# Antibody variants against the MthK RCK domain

The site on the N-terminal RCK domain of MthK, a calcium-gated potassium channel from Methanothermobacter thermautotrophicus, posed a problem of mixed chemistry. Its helices and loops carried long, positively charged side chains beside hydrophobic residues and exposed backbone, and an antibody Fv had to accommodate them all.

Target sequence: SRHVVICGWSESTLECLRELRGSEVFVLAEDENVRKKVLRSGANFVHGDPTRVSDLEKANVRGARAVIVDLESDSETIHCILGIRKIDESVRIIAEAERYENIEQLRMAGADQVIS

Starting Fv: VH: EVQLLESGGGLVQPGGSLRLSCAASGFTLEDYTMSWVRQAPGKGLEWVSSIIEELGITYYADSVKGRFTISRDNSKNTLYLQMNSLRAEDTAVYYCARIEGDDEEDVPALDVWGQGTTVTVSS VL: QAVLTQPASLSASPGASASLTCTLRSGISVGYKNIYWYQQKPGSPPQYLLRYLSDSDKQQGSGVPSRFSGSKDASANAGILLISGLQSEDEADYYCMIWLVGDIVFGGGTKLTVL

Predicted starting complex, target first:
């Protein structure tokens, strides 16, 4: 599949979306208040908890071109990565680390690329 | 009374250039995502370009990328489309359209359209 | 491989209903997409009619009669514009539209004839 899943939402996500122009993108987030921002970007909104496997399934992470994880804490990011790996052992995971010292933990959890 | 008025269309030879203008009244143009949509004679609607209200990020259809530039002049409340290296297939009525952006309850649509300006590219 | 496919024409009688379809390309699920509909009469610019995501998330354009409504057929991967109680002034071209990231995509349009 050529679709992308983004777990979470931040101002940096808009710049990321420039690279995804014309693509089918799903944004999974708990905060319904970001729904309008997601839809204005042209992406699809999926309401849910990115650390919960059932919500990751709902957001269609299996067979995605990539899953981008941009959550508020590295702990949430690790849980999200682990959940994605329960669904799909091979999907490309790109994660953002909040703290530099946690980059290796994110990789160990299953991220293929970690950005700080 | 929200209105959009396009101008600047005309007859041009292939390879030529034109600059279209879209004067906005009744609202502040910079607060909205603005788009150009064109329609070739007897054909359907084709999105051309958009400029995003707060970030000023621009997007272009593949058919015009590298040849057309969308911009705005907030002091004149006017949207522009600079069209270079024009081709016969660019012949169309060009509409300026506003994307509704201020209602937290609504997902944006192209809610206000101008009357269009005609561009003809012919040798 | 058009992103959105609409039938070129449709005819219906005054007072009847017309069901206009907008089929999304394989790989784009209708279930997640707002489907926007526009009406265009000859010599005039398009006018926004409505958008439909779900029964709980939809919007009627300003001044658009309630006889215009949206729905989806998930099995056909299609958005649907339903026009009930057809009137002669409903004779027009109808376009569906979706957002993709950074792009706006229109269907080819359906010419509705009211006879």
């Amino acid at each position: 599949s050529r679709h992308v899943v983004i777990c979470g939402w931040s101002e940096s996500t808009l710049e990321c979306l420039r690279e995804l122009r014309g693509s089918e993108v799903f944004v999974l987030a708990e905060d319904e208040n970001v729904r309008k921002k997601v839809l204005r970007s042209g992406a699809n909104f999926v309401h849910g908890d990115p650390t919960r496997v059932s919500d990751l399934e709902k957001a269609n992470v299996r067979g995605a071109r990539a899953v981008i994880v941009d959550l508020e804490s590295d702990s949430e990011t690790i849980h999200c990565i682990l959940g994605i790996r329960k669904i799909d052992e091979s999907v490309r995971i790109i994660a953002e680390a909040e703290r530099y010292e946690n980059i290796e933990q994110l990789r160990m959890a299953g991220a293929d690329q970690v950005i700080s | 009374e929200v209105q959009l008025l396009e101008s600047g269309g005309g007859l041009v030879q292939p390879g030529g250039s034109l600059r279209l203008s879209c004067a906005a009244s009744g609202f502040t143009l910079e607060d909205y995502t603005m788009s150009w949509v064109r329609q070739a004679p007897g054909k359907g609607l084709e999105w051309v370009s958009s400029i995003i209200e707060e970030l000023g990020i621009t997007y272009y259809a593949d058919s015009v990328k590298g040849r057309f530039t969308i911009s705005r002049d907030n002091s004149k409340n006017t949207l522009y489309l600079q069209m270079n290296s024009l081709r016969a297939e660019d012949t169309a009525v060009y509409y300026c359209a506003r994307i509704e952006g201020d209602d937290e309850e609504d997902v944006p649509a192209l809610d206000v359209w101008g009357q269009g300006t005609t561009v003809t590219v012919s040798s | 491989q058009a992103v959105l496919t609409q039938p070129a024409s449709l005819s219906a009688s005054p007072g009847a209903s017309a069901s206009l379809t907008c089929t999304l390309r394989s790989g784009i699920s209708v279930g997640y997409k707002n489907i926007y509909w526009y009406q265009q009469k000859p010599g005039s610019p398009p006018q926004y009619l409505l958008r439909y995501l779900s029964d709980s998330d939809k919007q009627q354009g300003s001044g658009v009669p309630s006889r215009f409504s949206g729905s989806k057929d998930a099995s056909a991967n299609a958005g649907i514009l339903l026009i009930s109680g057809l009137q002669s002034e409903d004779e027009a071209d109808y376009y569906c539209m979706i957002w993709l990231v950074g792009d706006i995509v229109f269907g080819g349009g359906t010419k509705l004839t009211v006879l």

All structures and binding effects here were computed and would need experiments to confirm them. Antibody residues are labelled VH or VL, and residues without a chain label belong to the target. Numbering is sequential along each chain. Each variant was built on, and compared with, the best design so far, called the reference.

## VH G101E

Computed binding went up with VH G101E, which became the reference. The CDR-H3 glycine had made a backbone hydrogen bond with target R40, whereas glutamate formed a salt bridge with it. The charge pair apparently outweighed the contacts that CDR-L3 lost at L20 and G22.

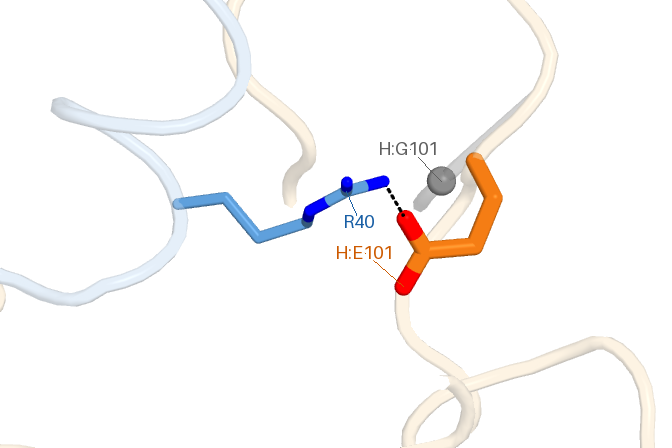
VH G101E beside target R40, with the old residue in gray, the new side chain in orange and the target in blue. Each close-up shows one of several predicted models, with close polar atoms joined by dashes; only those that persist from model to model count as bonds in the text.

## VH D103E + VL V101Y

The modelled interface improved with VH D103E + VL V101Y, and both were carried forward. VH E103 turned a marginal contact with target K36 into a backbone hydrogen bond. VL Y101 gave up valine's contact with L17 but kept V25 and A43, reached R21 and G42, and made backbone-mediated hydrogen bonds with R18, V25 and S41. Either change could have been responsible.

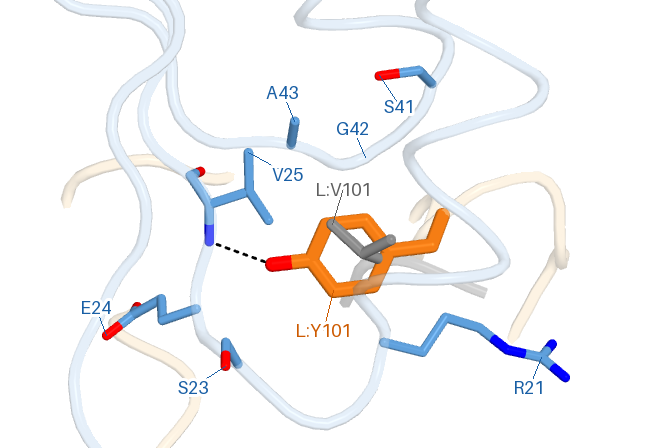
VL V101Y among target R21, V25, S41, G42 and A43.

## VH T33I + VH E105T + VL Y101V + VL G102L

Predicted binding was stronger with these four changes, giving a new reference in a shifted pose. The restored VL V101 nestled among target L17, L20, R21, V25 and A43 and paired its backbone with G22 and S23. VL L102 kept glycine's backbone bond to S41 while adding packing against R18, R21 and S41.

VH I33 replaced a hydrogen bond to R40 with packing, and VH T105 exchanged a faint K36 contact for a backbone hydrogen bond with R35. Greater nonpolar burial plausibly contributed, though no change was isolated.

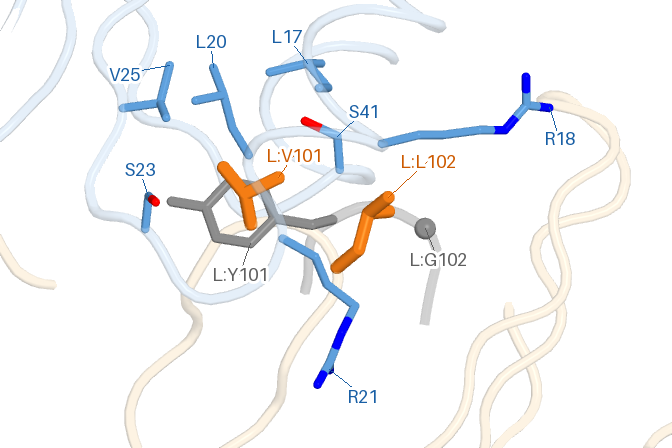
VL Y101V + VL G102L with target L17, R18, L20, R21, V25 and S41.

## VL V101T + VL D103H

VL V101T + VL D103H was expected to reduce affinity and was set aside. Threonine, similar to valine in shape but polar, bonded to the backbone of target S23 and lost V25 and A43. Histidine only grazed R21, where aspartate had formed a salt bridge. Lost packing and lost charge pairing were both plausible causes.

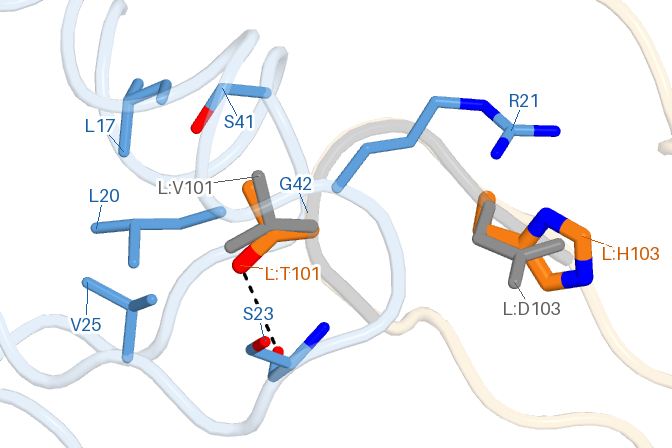
VL V101T + VL D103H near target L17, L20, R21, S23 and V25.

## VH I52K + VL Y32W + VL V101D

With this trio the modelled interface deteriorated, so the reference stood. VL D101 kept only target R21 among valine's packing partners, suggesting that a carboxylate suited the hydrophobic patch poorly. VH I52 had brushed R40, but lysine found no stable partner. VL W32 kept F26 and traded N60 for N44, F45 and V46. The pose moved, and VH I33 and VH E54 lost their packing and salt bridge, respectively, at R40.

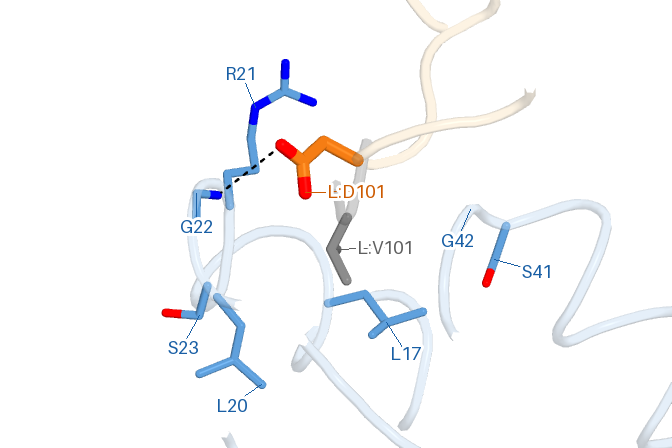
VL V101D beside target L17, L20, R21 and G22.

## VL G27S + VL I28K + VL S29A + VL L102F

These changes left computed binding about level and were not kept. The original CDR-L1 residues had only skimmed the target around E24. Now VL S27 hydrogen-bonded to H3 and E24 and VL A29 met F26, while VL K28 had no lasting contact. VL F102 added L17 to leucine's packing but lost a backbone bond with R21. Losses elsewhere, including VH L55 against L14 and K37, may have cancelled the gains.

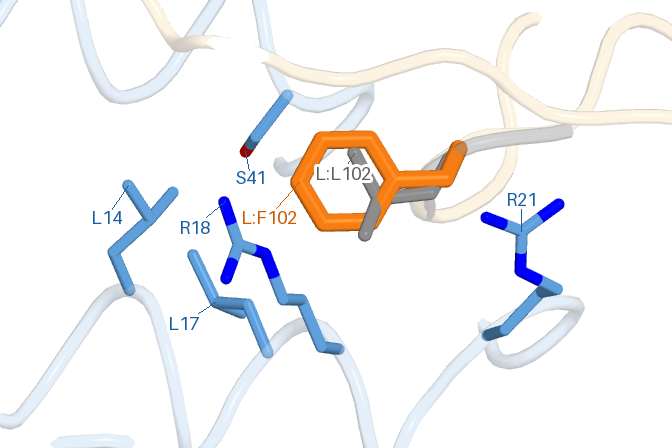
VL L102F with target L17, R18, R21 and S41.

## VH E101V + VH D106G + VL D103R

Predicted binding was weaker for this combination, which was dropped. VH V101 still lay against target R40 but could not form glutamate's salt bridge, and VH G106 lost aspartate's packing on K36. VL R103 put a positive charge beside R21 in place of a salt bridge. Poorer charge matching was the likely cause.

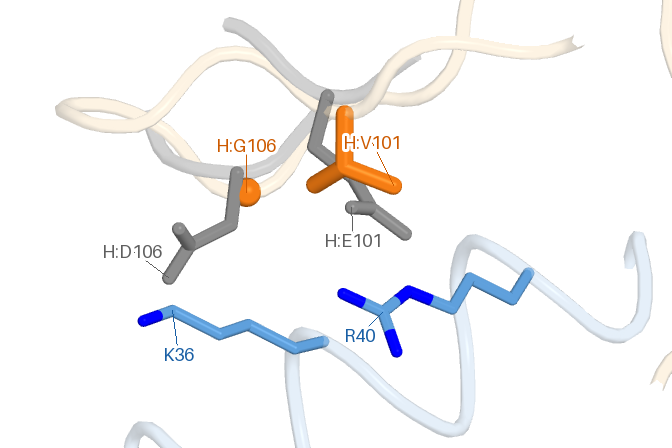
VH E101V + VH D106G near target K36 and R40, with the old binder overlaid on the new pose.

## VH P108F + VL S29Y + VL K33T

The modelled interface was neither better nor worse with these changes, and the reference remained. VH F108 extended proline's packing from target L39 to R40. VL T33 hydrogen-bonded to E24, which lysine had scarcely reached, and VL Y29 stayed as peripheral as serine. Backbone bonds with R35 and R40 disappeared elsewhere, perhaps offsetting the additions.

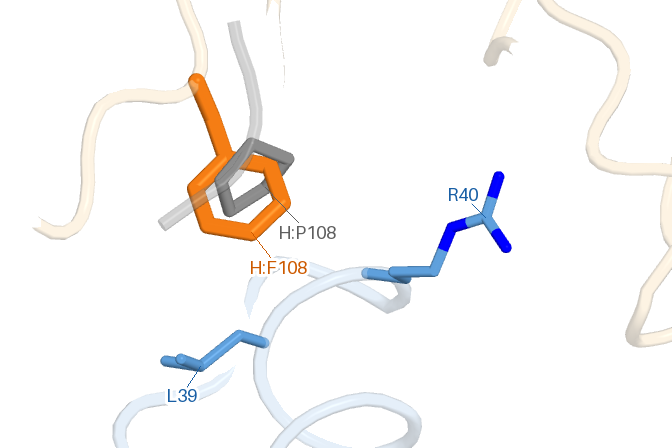
VH P108F beside target L39 and R40.

## VH I57V

VH I57V made little difference to predicted binding and was not adopted. The shorter side chain kept target L14 but no longer reached R18, and VH L55 also slipped off L14. These contacts seemed to contribute little in this setting.

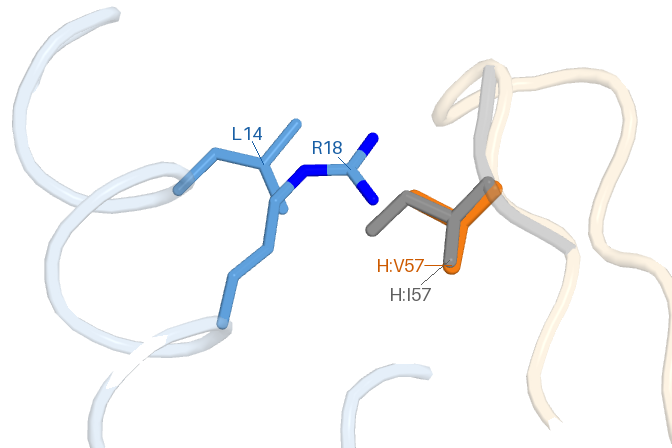
VH I57V with target L14 and R18.

## VL W99T + VL V101N

Computed binding went down sharply with VL W99T + VL V101N, and the pair was discarded. Tryptophan's packing across target R40, S41 and G42 gave way to a hydrogen bond with the G42 backbone. Asparagine also found backbone partners, but of valine's packing it retained only L17. The pose shifted and VH contacts with R40 were lost, so the new polar bonds appeared to be poor compensation.

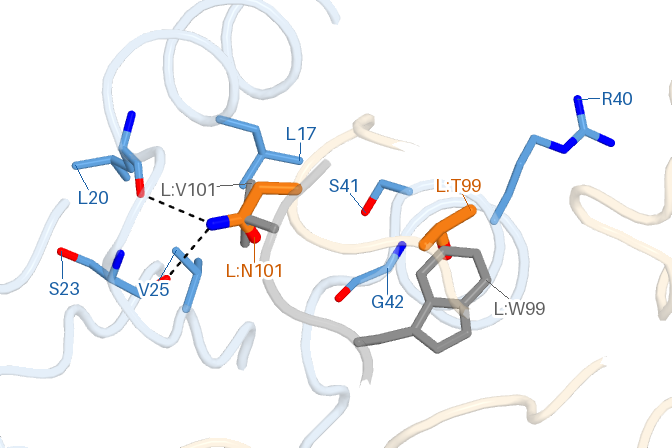
VL W99T + VL V101N among target L17, L20, S23, R40, S41 and G42.

## VH E101W + VH V107M + VL L102D

This set was expected to hurt greatly and was rejected. In the reference, VH E101 had formed a salt bridge with target R40, VH V107 had lightly touched R35 and L39, and VL L102 had rested against R18, R21 and S41. The variant could not be placed reliably, so its contacts offered no explanation.

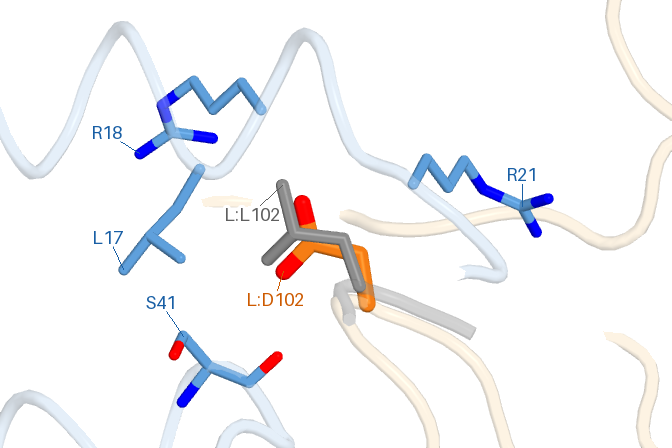
VL L102D with target L17, R18, R21 and S41.

## VH D31E + VL I28R + VL V101K + VL D103H

Predicted binding was far weaker after these changes, and none was kept. They replaced VL V101 in the hydrophobic patch, VL D103 opposite target R21, VH D31 at R40 and the peripheral VL I28. Adding positive charge against a basic site may have been unfavorable, but the pose was too uncertain to tell.

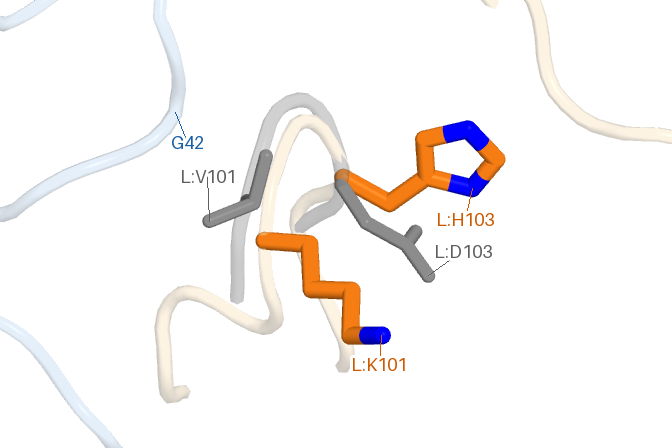
VL V101K + VL D103H near target G42, with the old binder overlaid on the new pose.

## VH I52D + VH D106G + VL W99F

Together these changes were expected to enhance affinity, and the variant became the reference. VH D52 formed a salt bridge with target R40, which isoleucine had hardly touched. The other two reduced contact: VH G106 gave up packing on K36, and VL F99 merely grazed G42 where tryptophan had covered R40 to G42. Elsewhere, VH L55 reached R40, VH T58 bonded to R18 and VL K33 paired with E24. The new salt bridges offered a plausible explanation, though no change was tested alone.

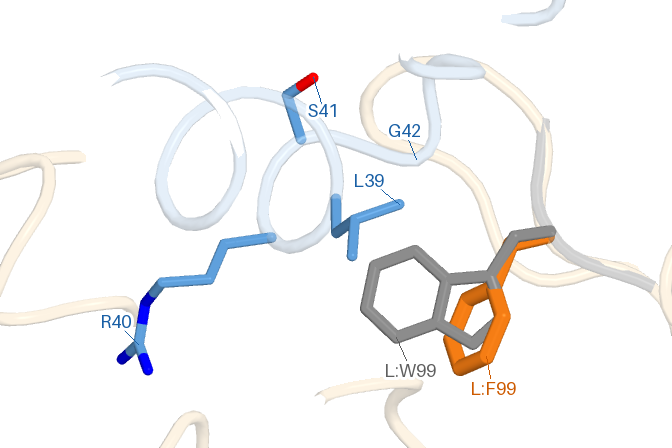
VL W99F beside target L39, R40, S41 and G42.

## VH I57W + VL I28H

The modelled interface deteriorated with VH I57W + VL I28H, leaving the reference in place. Tryptophan lay against target L14 and S41 instead of R18, while VH L55 lost L14 and K37 and VH E54 lost packing on R40. The large ring may have disturbed CDR-H2 by more than the new hydrogen bond from VL H28 to E24 could repay.

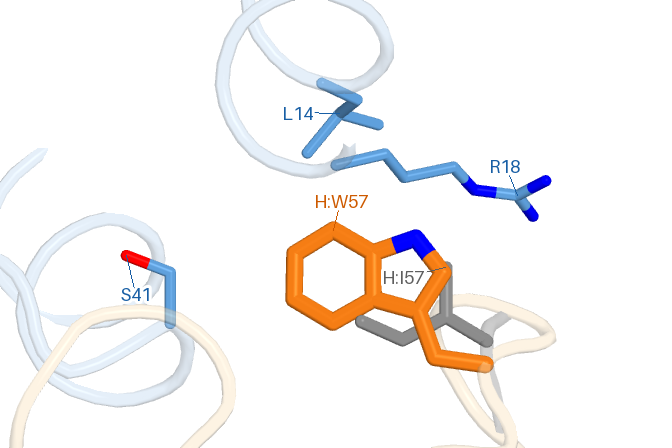
VH I57W with target L14, R18 and S41.

## VH T58W + VL L100H

Computed binding went down slightly for VH T58W + VL L100H, which was not retained. VH W58 lost threonine's backbone hydrogen bond with target R18. VL H100 made only glancing contacts where leucine had sat against G22 and S23. Neither ring seemed to find a snug fit.

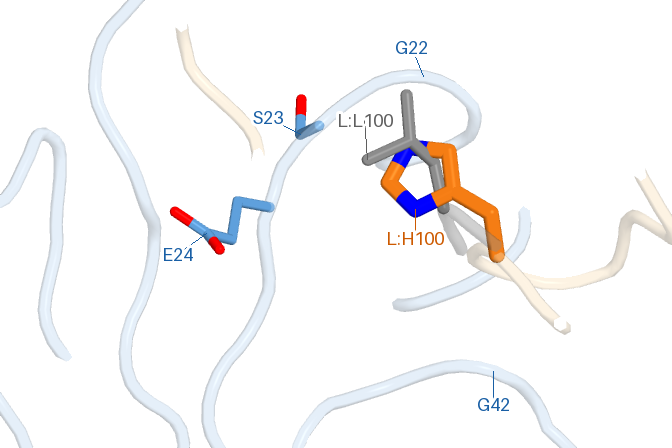
VL L100H near target G22, S23, E24 and G42.

## VH I33T + VH I57L + VL D103E

These three changes were expected to reduce affinity and were left behind. VH T33 largely lost isoleucine's packing on target R40, while VH L57 preserved the R18 contact. VL E103 kept the negative charge but lost the R21 salt bridge, suggesting that side-chain length mattered there too.

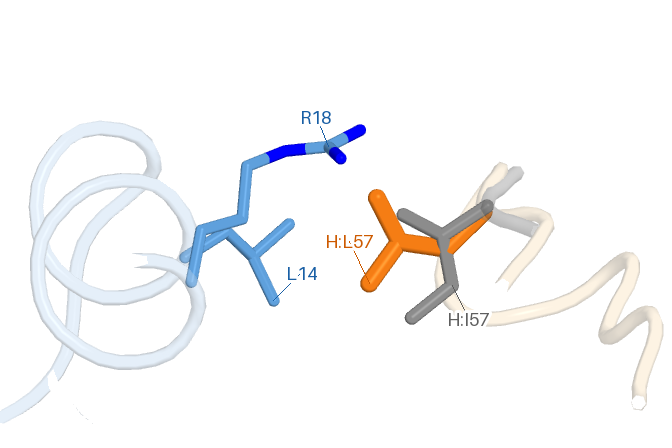
VH I57L beside target L14 and R18.

## VH E54Y + VH E101Y + VL L102N + VL D103N

The modelled interface deteriorated markedly with this combination, and the reference held. Both VH glutamates had formed salt bridges with target K36 and R40. Their replacements offered only packing, VH Y54 on L14 and VH Y101 on R40. VL N102 lost leucine's packing on R18 and S41, VL N103 lost the R21 salt bridge, and the bridge from VH D52 to R40 also broke. Removing several acids at once probably left the basic site poorly matched.

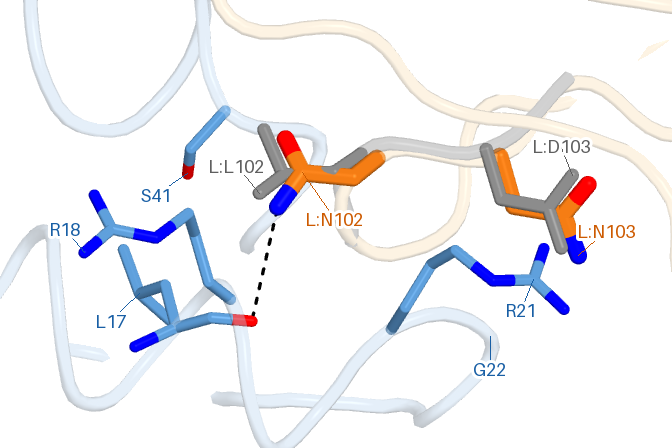
VL L102N + VL D103N among target L17, R18, R21, G22 and S41.

## VH D31Q + VH I33W + VH L55W + VL L102V

Predicted binding was much weaker with this set, which was not carried forward. VH W33 still lay against target R40, but VH W55 contacted E11 and L14 where leucine had spanned L14, K37, R40 and S41. VH Q31 lost a marginal R40 contact, and VL V102 exchanged packing on R18 and S41 for L17. VH D52 lost its R40 salt bridge as VH E53 gained one, possibly because the tryptophans crowded the area.

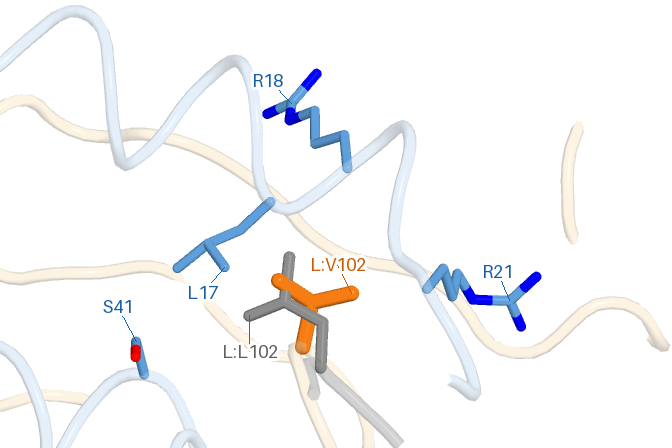
VL L102V with target L17, R18, R21 and S41.

## VH E101W

Alone, VH E101W left computed binding essentially unchanged, and the reference was kept. Salt bridges with target K36 and R40 gave way to packing on R40, and VL I28 gained contact with E24. An indole can lie favorably against arginine, and VH D52 and VH E54 may have supplied enough charge. This cautioned against blaming tryptophan for the earlier loss with VH V107M + VL L102D, although that background lacked VH D52.

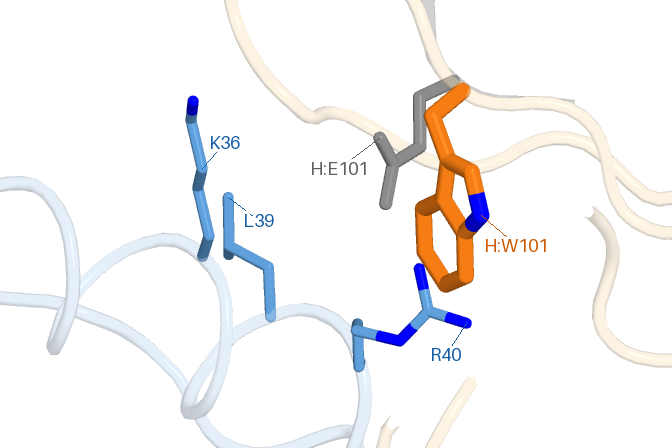
VH E101W beside target K36, L39 and R40.

## The resulting design and what the target wanted

The best design was the variant that added VH I52D + VH D106G + VL W99F. It also carried VH T33I + VH G101E + VH D103E + VH E105T + VL G102L, and its predicted binding was far stronger than at the start, with a confidently modelled interface.

Final Fv: VH: EVQLLESGGGLVQPGGSLRLSCAASGFTLEDYIMSWVRQAPGKGLEWVSSIDEELGITYYADSVKGRFTISRDNSKNTLYLQMNSLRAEDTAVYYCARIEEDEETGVPALDVWGQGTTVTVSS VL: QAVLTQPASLSASPGASASLTCTLRSGISVGYKNIYWYQQKPGSPPQYLLRYLSDSDKQQGSGVPSRFSGSKDASANAGILLISGLQSEDEADYYCMIFLVLDIVFGGGTKLTVL

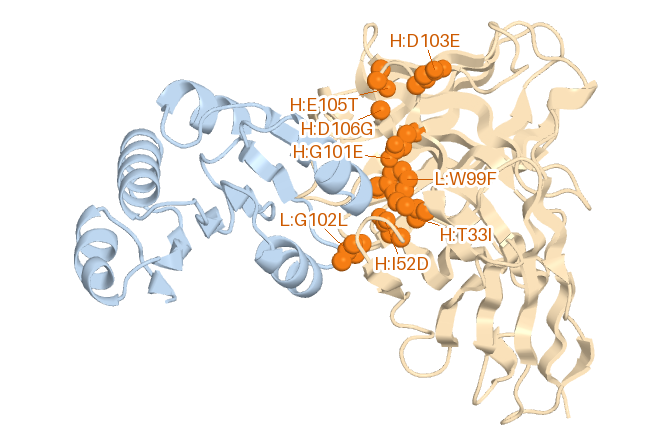
The whole final complex, with the target in pale blue, the binder in pale orange and side chains that differ from the start as orange spheres.

On VH, the predictions favored acids around target K36 and R40, supplied by VH D52, VH E54 and VH E101, with the aliphatic VH I33 and VH L55 packed alongside. In that setting, VH position 101 also accepted tryptophan.

On VL, they favored nonpolar packing from CDR-L3. VL V101 covered the patch of L17, L20, V25 and A43, although tyrosine there also appeared in an improved variant. VL L102 lay against R18 and R21, and the short acid VL D103 paired with R21. Extra CDR-L1 contacts brought no evident gain.

The predictions disfavored combinations that put small polar or charged residues at VL positions 101 and 102, replaced VL D103, removed several acids, or introduced tryptophan at VH positions 33, 55 or 57. Because most changes came in groups, these preferences were firmer as a pattern than for any single residue.